Reshaping a nanobody against an HPt domain-containing protein

The binder covers a surface built from helices, with greasy side chains lying among polar and charged ones. The target is an HPt domain-containing protein from Kordiimonas sediminis, and the binder is a nanobody (VHH). All interfaces here are computer models, and their effects on binding are predicted, not measured.

Target sequence: MLDLRQSATVQQLISDVGEDAFLMLSEALIAEIQNAQQSLPRYLADKDWHMLEVDAHAMKSAARSFGAEALADACLDLEKYGQSSGTDGDAKAILNTFDTAAVETLNAIKKL

Starting binder: EVQLVESGGGLVQAGGSLRLSCVASGITDDGYIMAWYRQPPGNERDWVATILGENTVYADSVKGRFTVSRDNAKNTLYLQMNSLEPEDTATYYCWDIDNQIWGQGTLVTVSS

Folding the sequences together gives this model.
Amino acid sequence: MLDLRQSATVQQLISDVGEDAFLMLSEALIAEIQNAQQSLPRYLADKDWHMLEVDAHAMKSAARSFGAEALADACLDLEKYGQSSGTDGDAKAILNTFDTAAVETLNAIKKL
Amino acid sequence: EVQLVESGGGLVQAGGSLRLSCVASGITDDGYIMAWYRQPPGNERDWVATILGENTVYADSVKGRFTVSRDNAKNTLYLQMNSLEPEDTATYYCWDIDNQIWGQGTLVTVSS
Repeated sequence: MLDLRQSATVQQLISDVGEDAFLMLSEALIAEIQNAQQSLPRYLADKDWHMLEVDAHAMKSAARSFGAEALADACLDLEKYGQSSGTDGDAKAILNTFDTAAVETLNAIKKL
Repeated sequence: EVQLVESGGGLVQAGGSLRLSCVASGITDDGYIMAWYRQPPGNERDWVATILGENTVYADSVKGRFTVSRDNAKNTLYLQMNSLEPEDTATYYCWDIDNQIWGQGTLVTVSS
């Protein structure tokens, strides 16, 4: 089970900003993930490779900052898929992995 | 090598304004989460504000007076500080969570 408070990155973030600010930032991350859950599949279906790459890159960076490694890895694969204009990988498998990691990360944030 | 350089600090009278800049070298928008911190003389470093994607979060002491923004074309993070008070006197640092890098700081002195 993913536990974000065990991440060294999150522990440092809490130390720097305090618990209240950390929780506000985690709520912002929920919104980013929920937006990505709708937008990334849409960009992929529309073959909007530029927006797929841009938004997957942003979600990867946000996930990494909160120690959500599985989500960050899935977003990297989506980013690479967009960079290749839809030729580097299996779109359905990548999107399924992203969806699973996004749900896992959302559940972990709600347990903060 | 990735480096952050803050600038824009100086001496300003209470009620005045300053705009701080943080220029990233060797980074091409990998710093999705960036933050401003400050260290008052003789005190610990305090969190000021964070930007995550389109979301900004501020410490209570600066809400309504400070605004964070960024210009991705210039790899620059900004802190617009208005209605400055003597209590805002500090060395201001930018922080890149993804690369875990601090800048060297820029001193802001607010005189009464």

Numbering is sequential along each chain and follows no antibody scheme. Replacements are always in the binder, and each candidate is compared with its parent, the best design so far.

1. I97, in CDR3, grazes target L13 and S65. Does I97→H weaken or strengthen the association? It is predicted to do neither, so the starting design remains the parent. Histidine rests against target L13, and binder D30 gains a hydrogen bond to target S61, without evident net benefit.

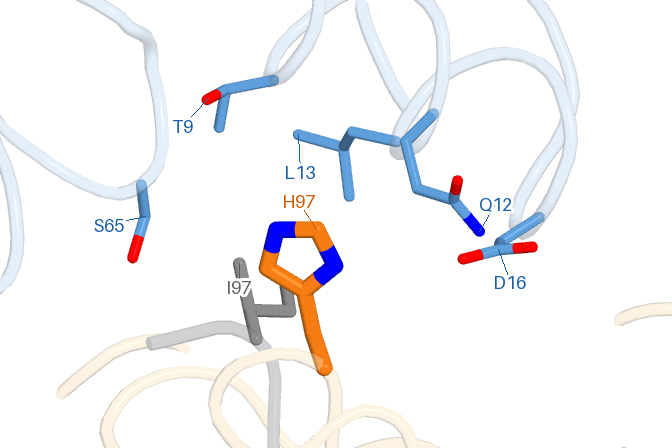
I97→H near target T9, Q12, L13, D16 and S65, with the old side chain gray, the new one orange and target residues blue. Dashes in these pictures mark polar contacts in a single prediction; the text follows the consensus of the predictions, so the two can differ.

2. I33, in CDR1, lies against target F66. Gain, loss or no change from I33→F? A predicted loss. The candidate has no reliable placement, so its contacts are unknown, but the ring may be too bulky here.

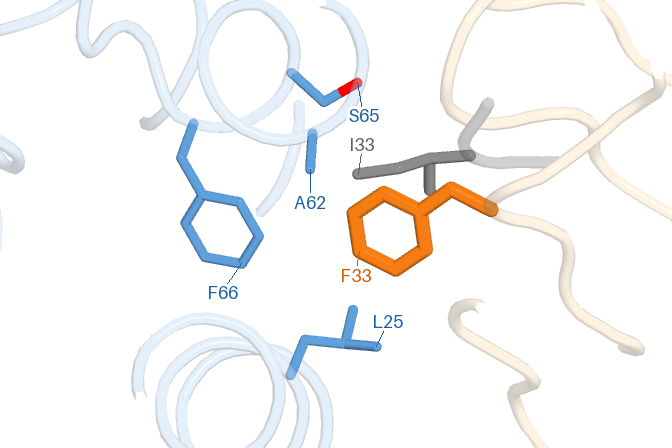
I33→F near target L25, A62, S65 and F66.

3. Y32, in CDR1, hydrogen-bonds to target E32 and touches A58, S61 and A62, while Q100 in CDR3 has no lasting contact. Does the nanobody bind better with Y32→R + Q100→F? No, it is predicted to bind worse. No dependable pose emerges, and neither replacement can be blamed alone. Offering a positive charge to the target's glutamate is apparently not enough in this pairing.

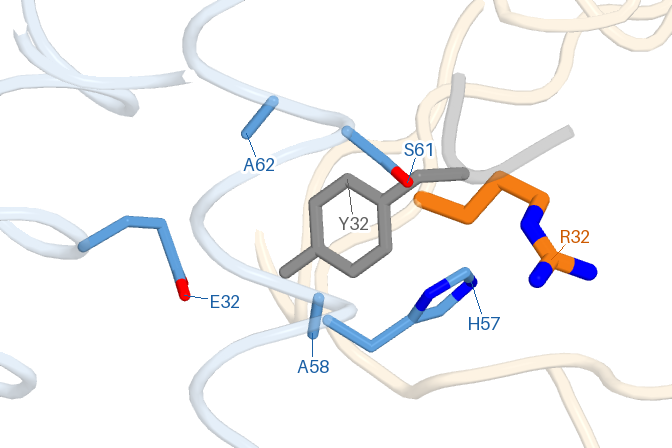
Y32→R near target E32, H57, A58, S61 and A62.

4. T28, in CDR1, has no steady partner, binder Y32 bonds to target E32, and binder I97 only brushes the surface. Is binding enhanced by T28→H + Y32→F + I97→F? Yes, predicted binding is greatly enhanced, and this becomes the parent. H28 meets target H57. F32 lies against target E32, S61 and A62, with a backbone hydrogen bond to S61, and F97 covers target T9, Q12 and L13. The pose shifts: the framework gives up contacts with target V17, A21 and L25, while its Y37 hydrogen-bonds to target Q12 and D16 and its W47 meets D16. Burying the phenyl rings plausibly helps, though the credit belongs to the set.

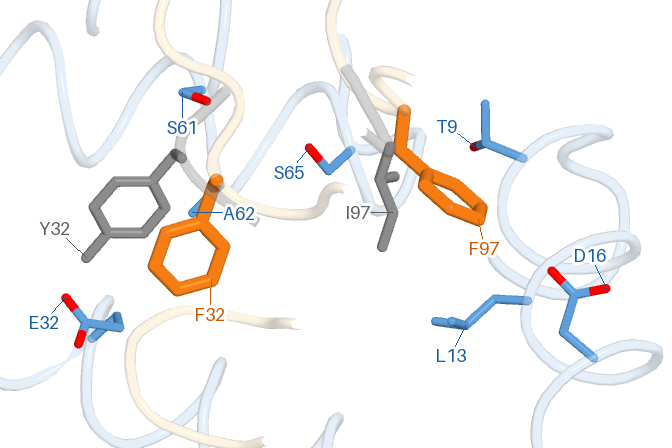
Y32→F + I97→F near target T9, L13, E32, S61 and A62.

5. H28 touches target H57, and F97 covers target T9, Q12 and L13. D98, in CDR3, hydrogen-bonds to target S61 and forms a salt bridge with R64. Does H28→D + F97→H + D98→T weaken or strengthen the association? It weakens it in the model. D28 scarcely reaches target H57, H97 bonds to the backbone of target T9, and T98 bonds to target S65. These hydrogen bonds may not repay the loss of the phenyl ring and of binder Y37's bond to target Q12.

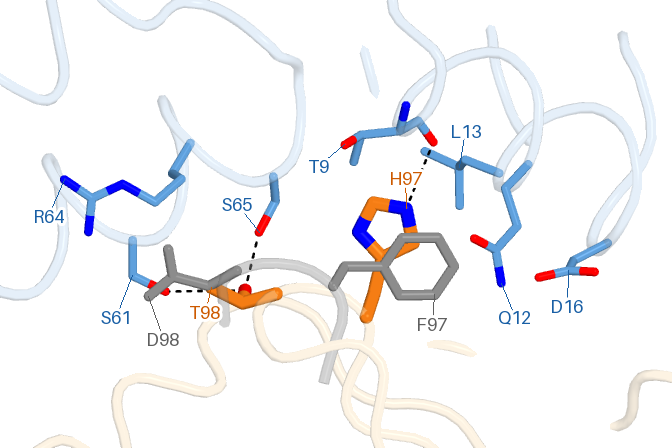
F97→H + D98→T near target T9, L13, S61, R64 and S65.

6. V57, in CDR2, nestles against target V17, A21 and L25, while F97 covers the patch around target L13 and D98 pairs with target R64. Gain, loss or no change from V57→G + F97→D + D98→P? A large predicted loss. The binder cannot be placed with confidence. Removing hydrophobic side chains, putting a charge beside leucine and constraining the loop with proline could each contribute.

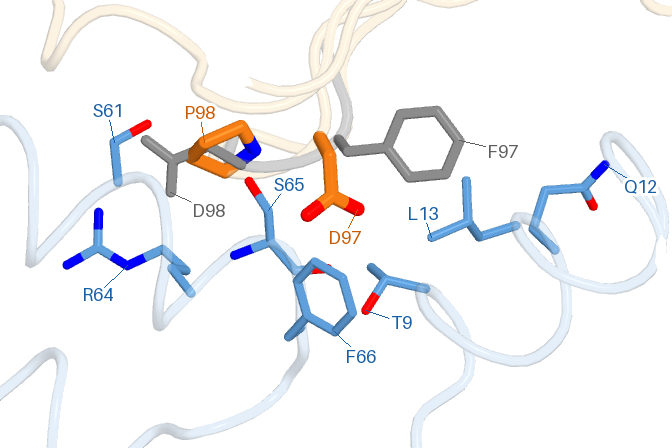
F97→D + D98→P, laid onto the parent's pose, near target T9, L13, S61 and R64.

7. D30, in CDR1, skims target H57 and S61. In CDR2, T50 skims target L13 and V17, and V57 sits on target V17, A21 and L25. Does the nanobody bind better with D30→N + T50→I + V57→R? No, it is expected to bind far worse. In a shifted pose, N30 has no steady partner, I50 meets target L25 and R57 meets target M24. Binder N55 gains a hydrogen bond to target E32, but binder Y37 loses its bonds to target Q12 and D16. A long, charged arginine may be a poor match for valine's greasy site.

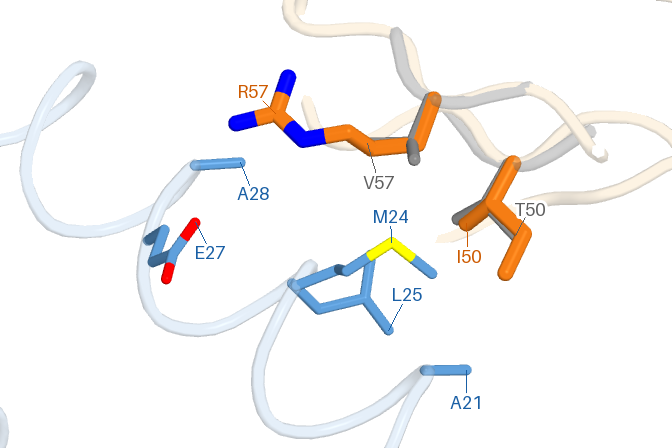
V57→R + T50→I near target A21, M24, L25 and A28, with the parent laid onto the new pose.

8. V57 contacts the nonpolar target residues V17, A21 and L25. Is binding enhanced by V57→I? No, computed binding is sharply diminished. With no trustworthy pose, contacts cannot explain this. Isoleucine adds only one carbon, which suggests that exact shape matters here as well as greasiness.

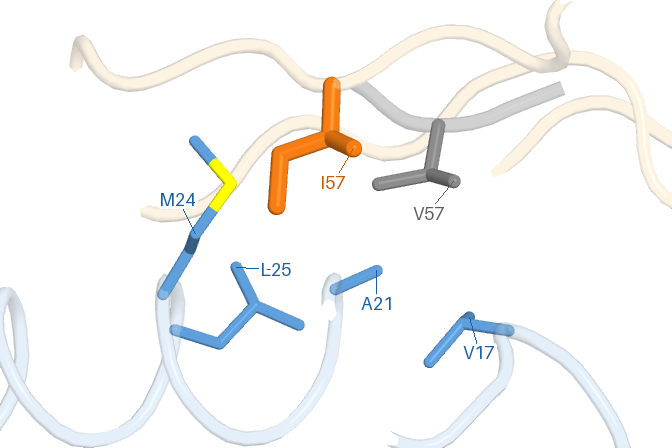
V57→I near target V17, A21, M24 and L25.

9. G53, in CDR2, makes no persistent contact. Does G53→M weaken or strengthen the association? It is predicted to weaken it. Methionine reaches target E32, but binder F32 and D98 lose their hydrogen bonds to target S61, as does binder Y37 to target Q12. Making room for the side chain may disturb the wider interface.

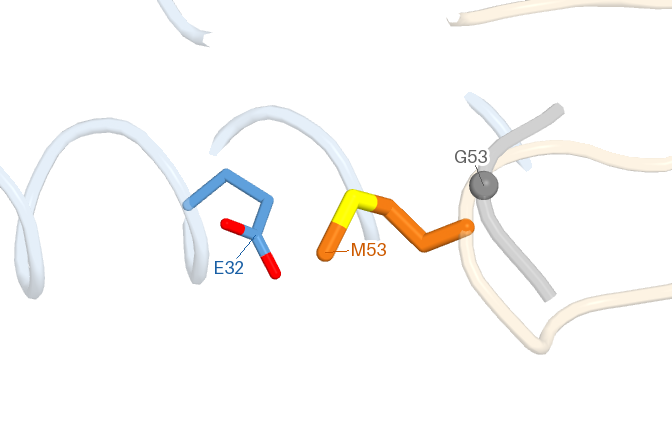
G53→M near target E32.

10. H28 touches target H57, F32 lies on target E32, S61 and A62, and V57 sits by target V17, A21 and L25. Gain, loss or no change from H28→D + F32→N + V57→Y? A large computed loss. No convincing pose is found. Losing the ring at 32 and crowding position 57 are plausible causes that cannot be separated here.

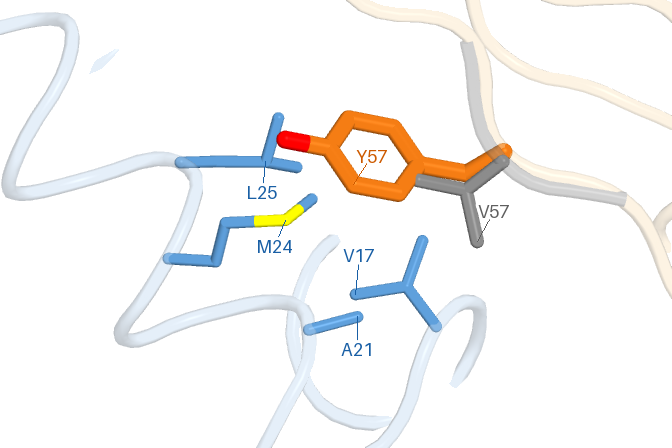
V57→Y, laid onto the parent's pose, near target V17, A21, M24 and L25.

11. F97 spans target T9, Q12 and L13. Does the nanobody bind better with F97→H alone? No, worse, according to the prediction. Histidine touches target T9, L13 and S65, but the binder moves, losing the hydrogen bonds from its F32 to target S61 and its Y37 to target Q12. The smaller, more polar ring probably fills this patch less well.

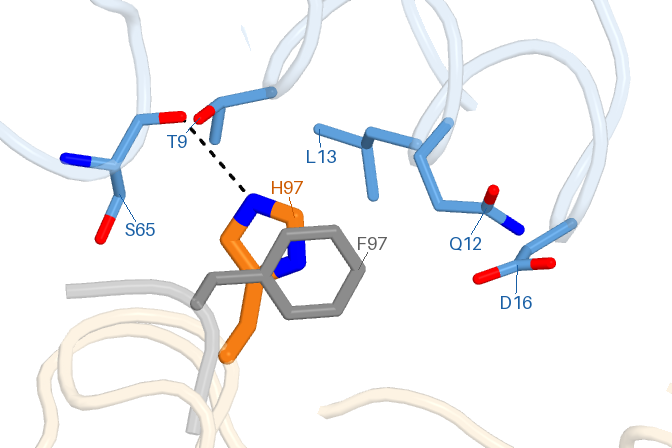
F97→H near target T9, Q12, L13, D16 and S65.

12. The parent still has F97 across target T9, Q12 and L13. Is binding enhanced by F97→L? No, modelled binding is greatly diminished. Leucine keeps only target L13, the pose shifts, and binder I33 leaves target S65 and F66. Hydrophobicity alone seems insufficient, and a broad, flat ring may be what steadies this arrangement.

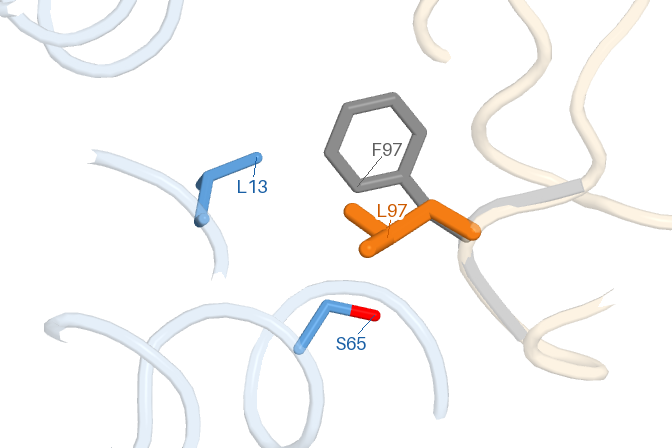
F97→L near target L13 and S65, with the parent laid onto the new pose.

13. F32 rests on target E32, S61 and A62. Does F32→W weaken or strengthen the association? Neither, by prediction, so phenylalanine stays. Tryptophan keeps the backbone bond to target S61 and touches target A28, L29, A62 and F66, while binder V57 leaves target A21. The site appears to accommodate a larger ring, which trades some contacts for others.

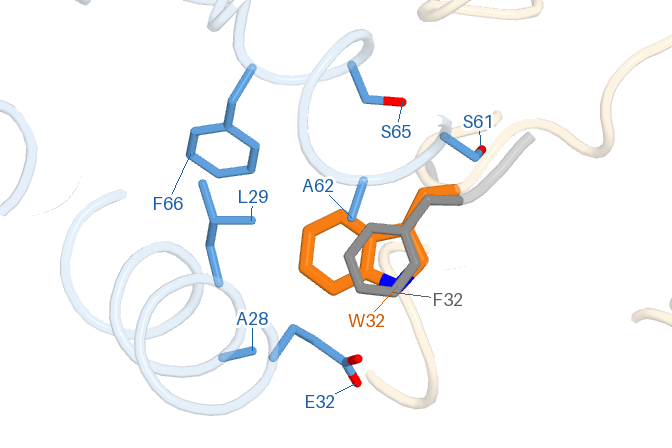
F32→W near target A28, L29, E32, S61, A62 and F66.

14. H28 leans on target H57, and F97 on target T9, Q12 and L13. Gain, loss or no change from H28→D + F97→H? A predicted loss. D28 makes a backbone hydrogen bond with target H57, and H97 bonds to the backbone of target S65, but binder F32 and Y37 again lose their bonds to target S61 and Q12. The resemblance to candidate 11 suggests that F97→H could account for the result.

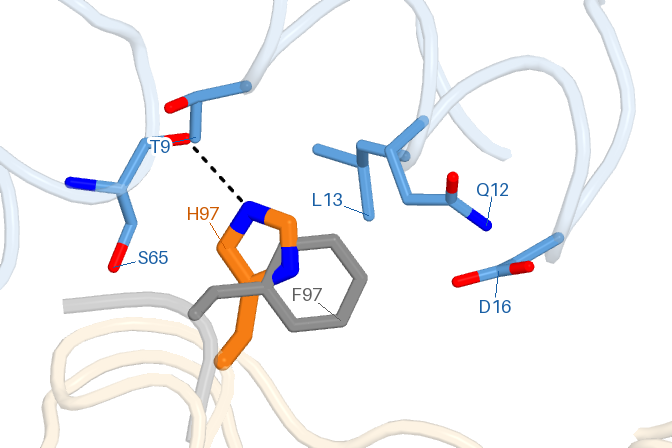
F97→H near target T9, Q12, L13, D16 and S65.

15. F32 sits by target E32, S61 and A62, and F97 by target T9, Q12 and L13. Does the nanobody bind better with F32→K + F97→L? No, far worse in the model. Lysine finds no stable partner, not even target E32, and leucine touches only target S65. The binder shifts, its W47 moving from target D16 to A21, as might follow if the rings help to set its orientation.

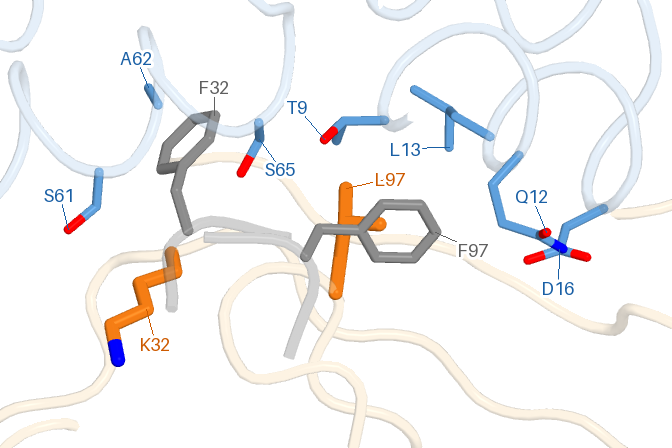
F32→K + F97→L near target T9, L13, S61, A62 and S65.

16. H28 contacts target H57, while its CDR1 neighbour D29 has no regular partner. Is binding enhanced by H28→M + D29→S? No, it is predicted to be diminished. Methionine makes no lasting contact, and serine just grazes target V54 and A58. In the altered pose, binder F32 loses target A62 and its bond to S61, so these loop residues may help to position that ring.

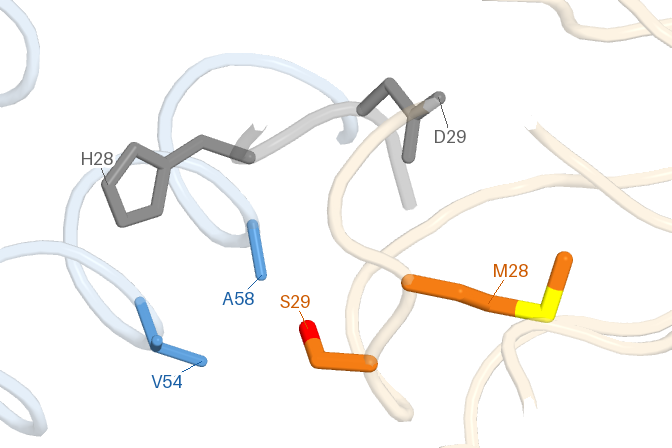
H28→M + D29→S near target V54 and A58, with the parent laid onto the new pose.

17. D30 lightly touches target H57 and S61, and D98 has its hydrogen bond to target S61 and salt bridge with R64. Does D30→N + D98→A weaken or strengthen the association? It strengthens the predicted association, and this becomes the parent. N30 has no steady contact, A98 only brushes target S61, R64 and S65, and binder D29 now meets target H57. The contacts do not readily explain the gain. Stripping water from aspartates is costly and may outweigh the bonds they form, but neither replacement is tested alone.

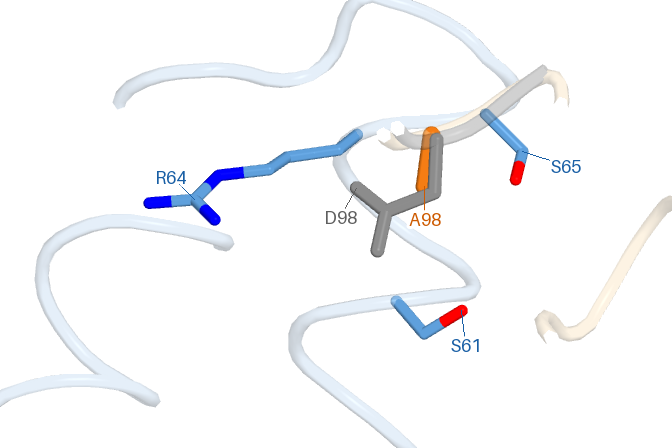
D98→A near target S61, R64 and S65.

18. I33 now lies among target L13, S65 and F66. Gain, loss or no change from I33→L? A predicted gain, and the replacement is carried forward. Leucine keeps target L13 and S65 but gives up F66. Since the side chains are equal in size, moving the branch away from the backbone may allow a more relaxed fit.

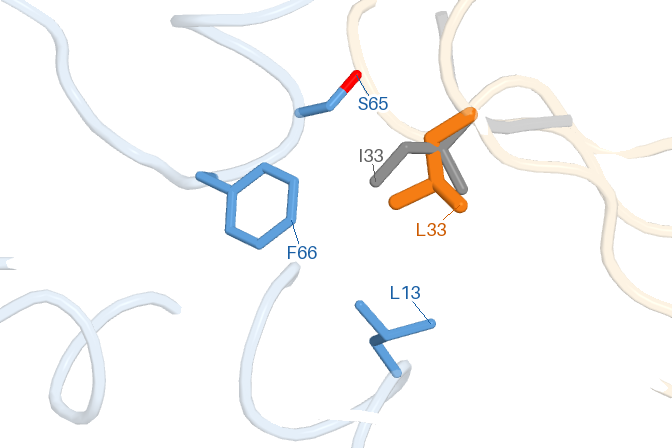
I33→L near target L13, S65 and F66.

19. N55, in CDR2, rests on target L25. Does the nanobody bind better with N55→R? No, predicted binding is about the same, and the parent is kept. Arginine also lies on target L25, and binder F32 picks up target A28. The added charge finds no partner, which may be why it matters little.

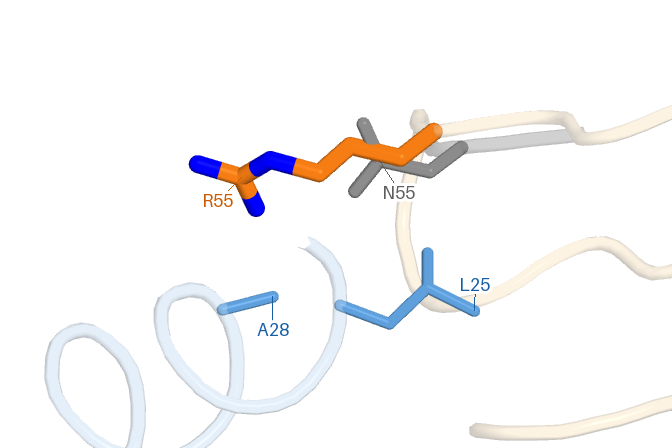
N55→R near target L25 and A28.

The best design overall is candidate 18, which carries T28→H + D30→N + Y32→F + I33→L + I97→F + D98→A. It is predicted to bind far better than the start, and its interface is modelled with confidence.

Final binder: EVQLVESGGGLVQAGGSLRLSCVASGIHDNGFLMAWYRQPPGNERDWVATILGENTVYADSVKGRFTVSRDNAKNTLYLQMNSLEPEDTATYYCWDFANQIWGQGTLVTVSS

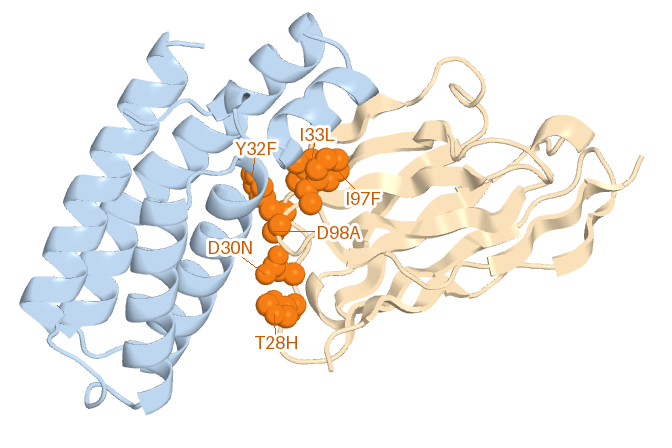
The final complex, with the target pale blue, the binder pale orange and side chains that differ from the start as orange spheres.

The predictions favor a binder that lays well-fitted hydrophobic side chains across these helices. The clearest preference is for phenylalanine at binder position 97, over target T9, Q12, L13 and S65. Position 32 suits an aromatic ring beside target A62, with phenylalanine and tryptophan about equal. Position 33 prefers leucine against target L13 and S65, and position 57 a compact valine against target V17. Neutral N30 and A98 are favored as a pair, while histidine at 28 is supported only in combination with other replacements.

Around these positions, binder Y37 hydrogen-bonds to target Q12 and D16, binder W47 covers target D16 and V17, binder L52 lies on target L25 and F66, and binder D29 bonds to target H57. None of them is varied alone, so their importance is inferred from their contacts.

The predictions argue against histidine or leucine in place of binder F97, and against extra bulk at 33, 53 or 57. Combinations that put a charged or small polar residue at 32 also fare poorly. An added hydrogen bond or salt bridge is no assurance of better predicted binding, especially when it comes at the expense of the fit elsewhere.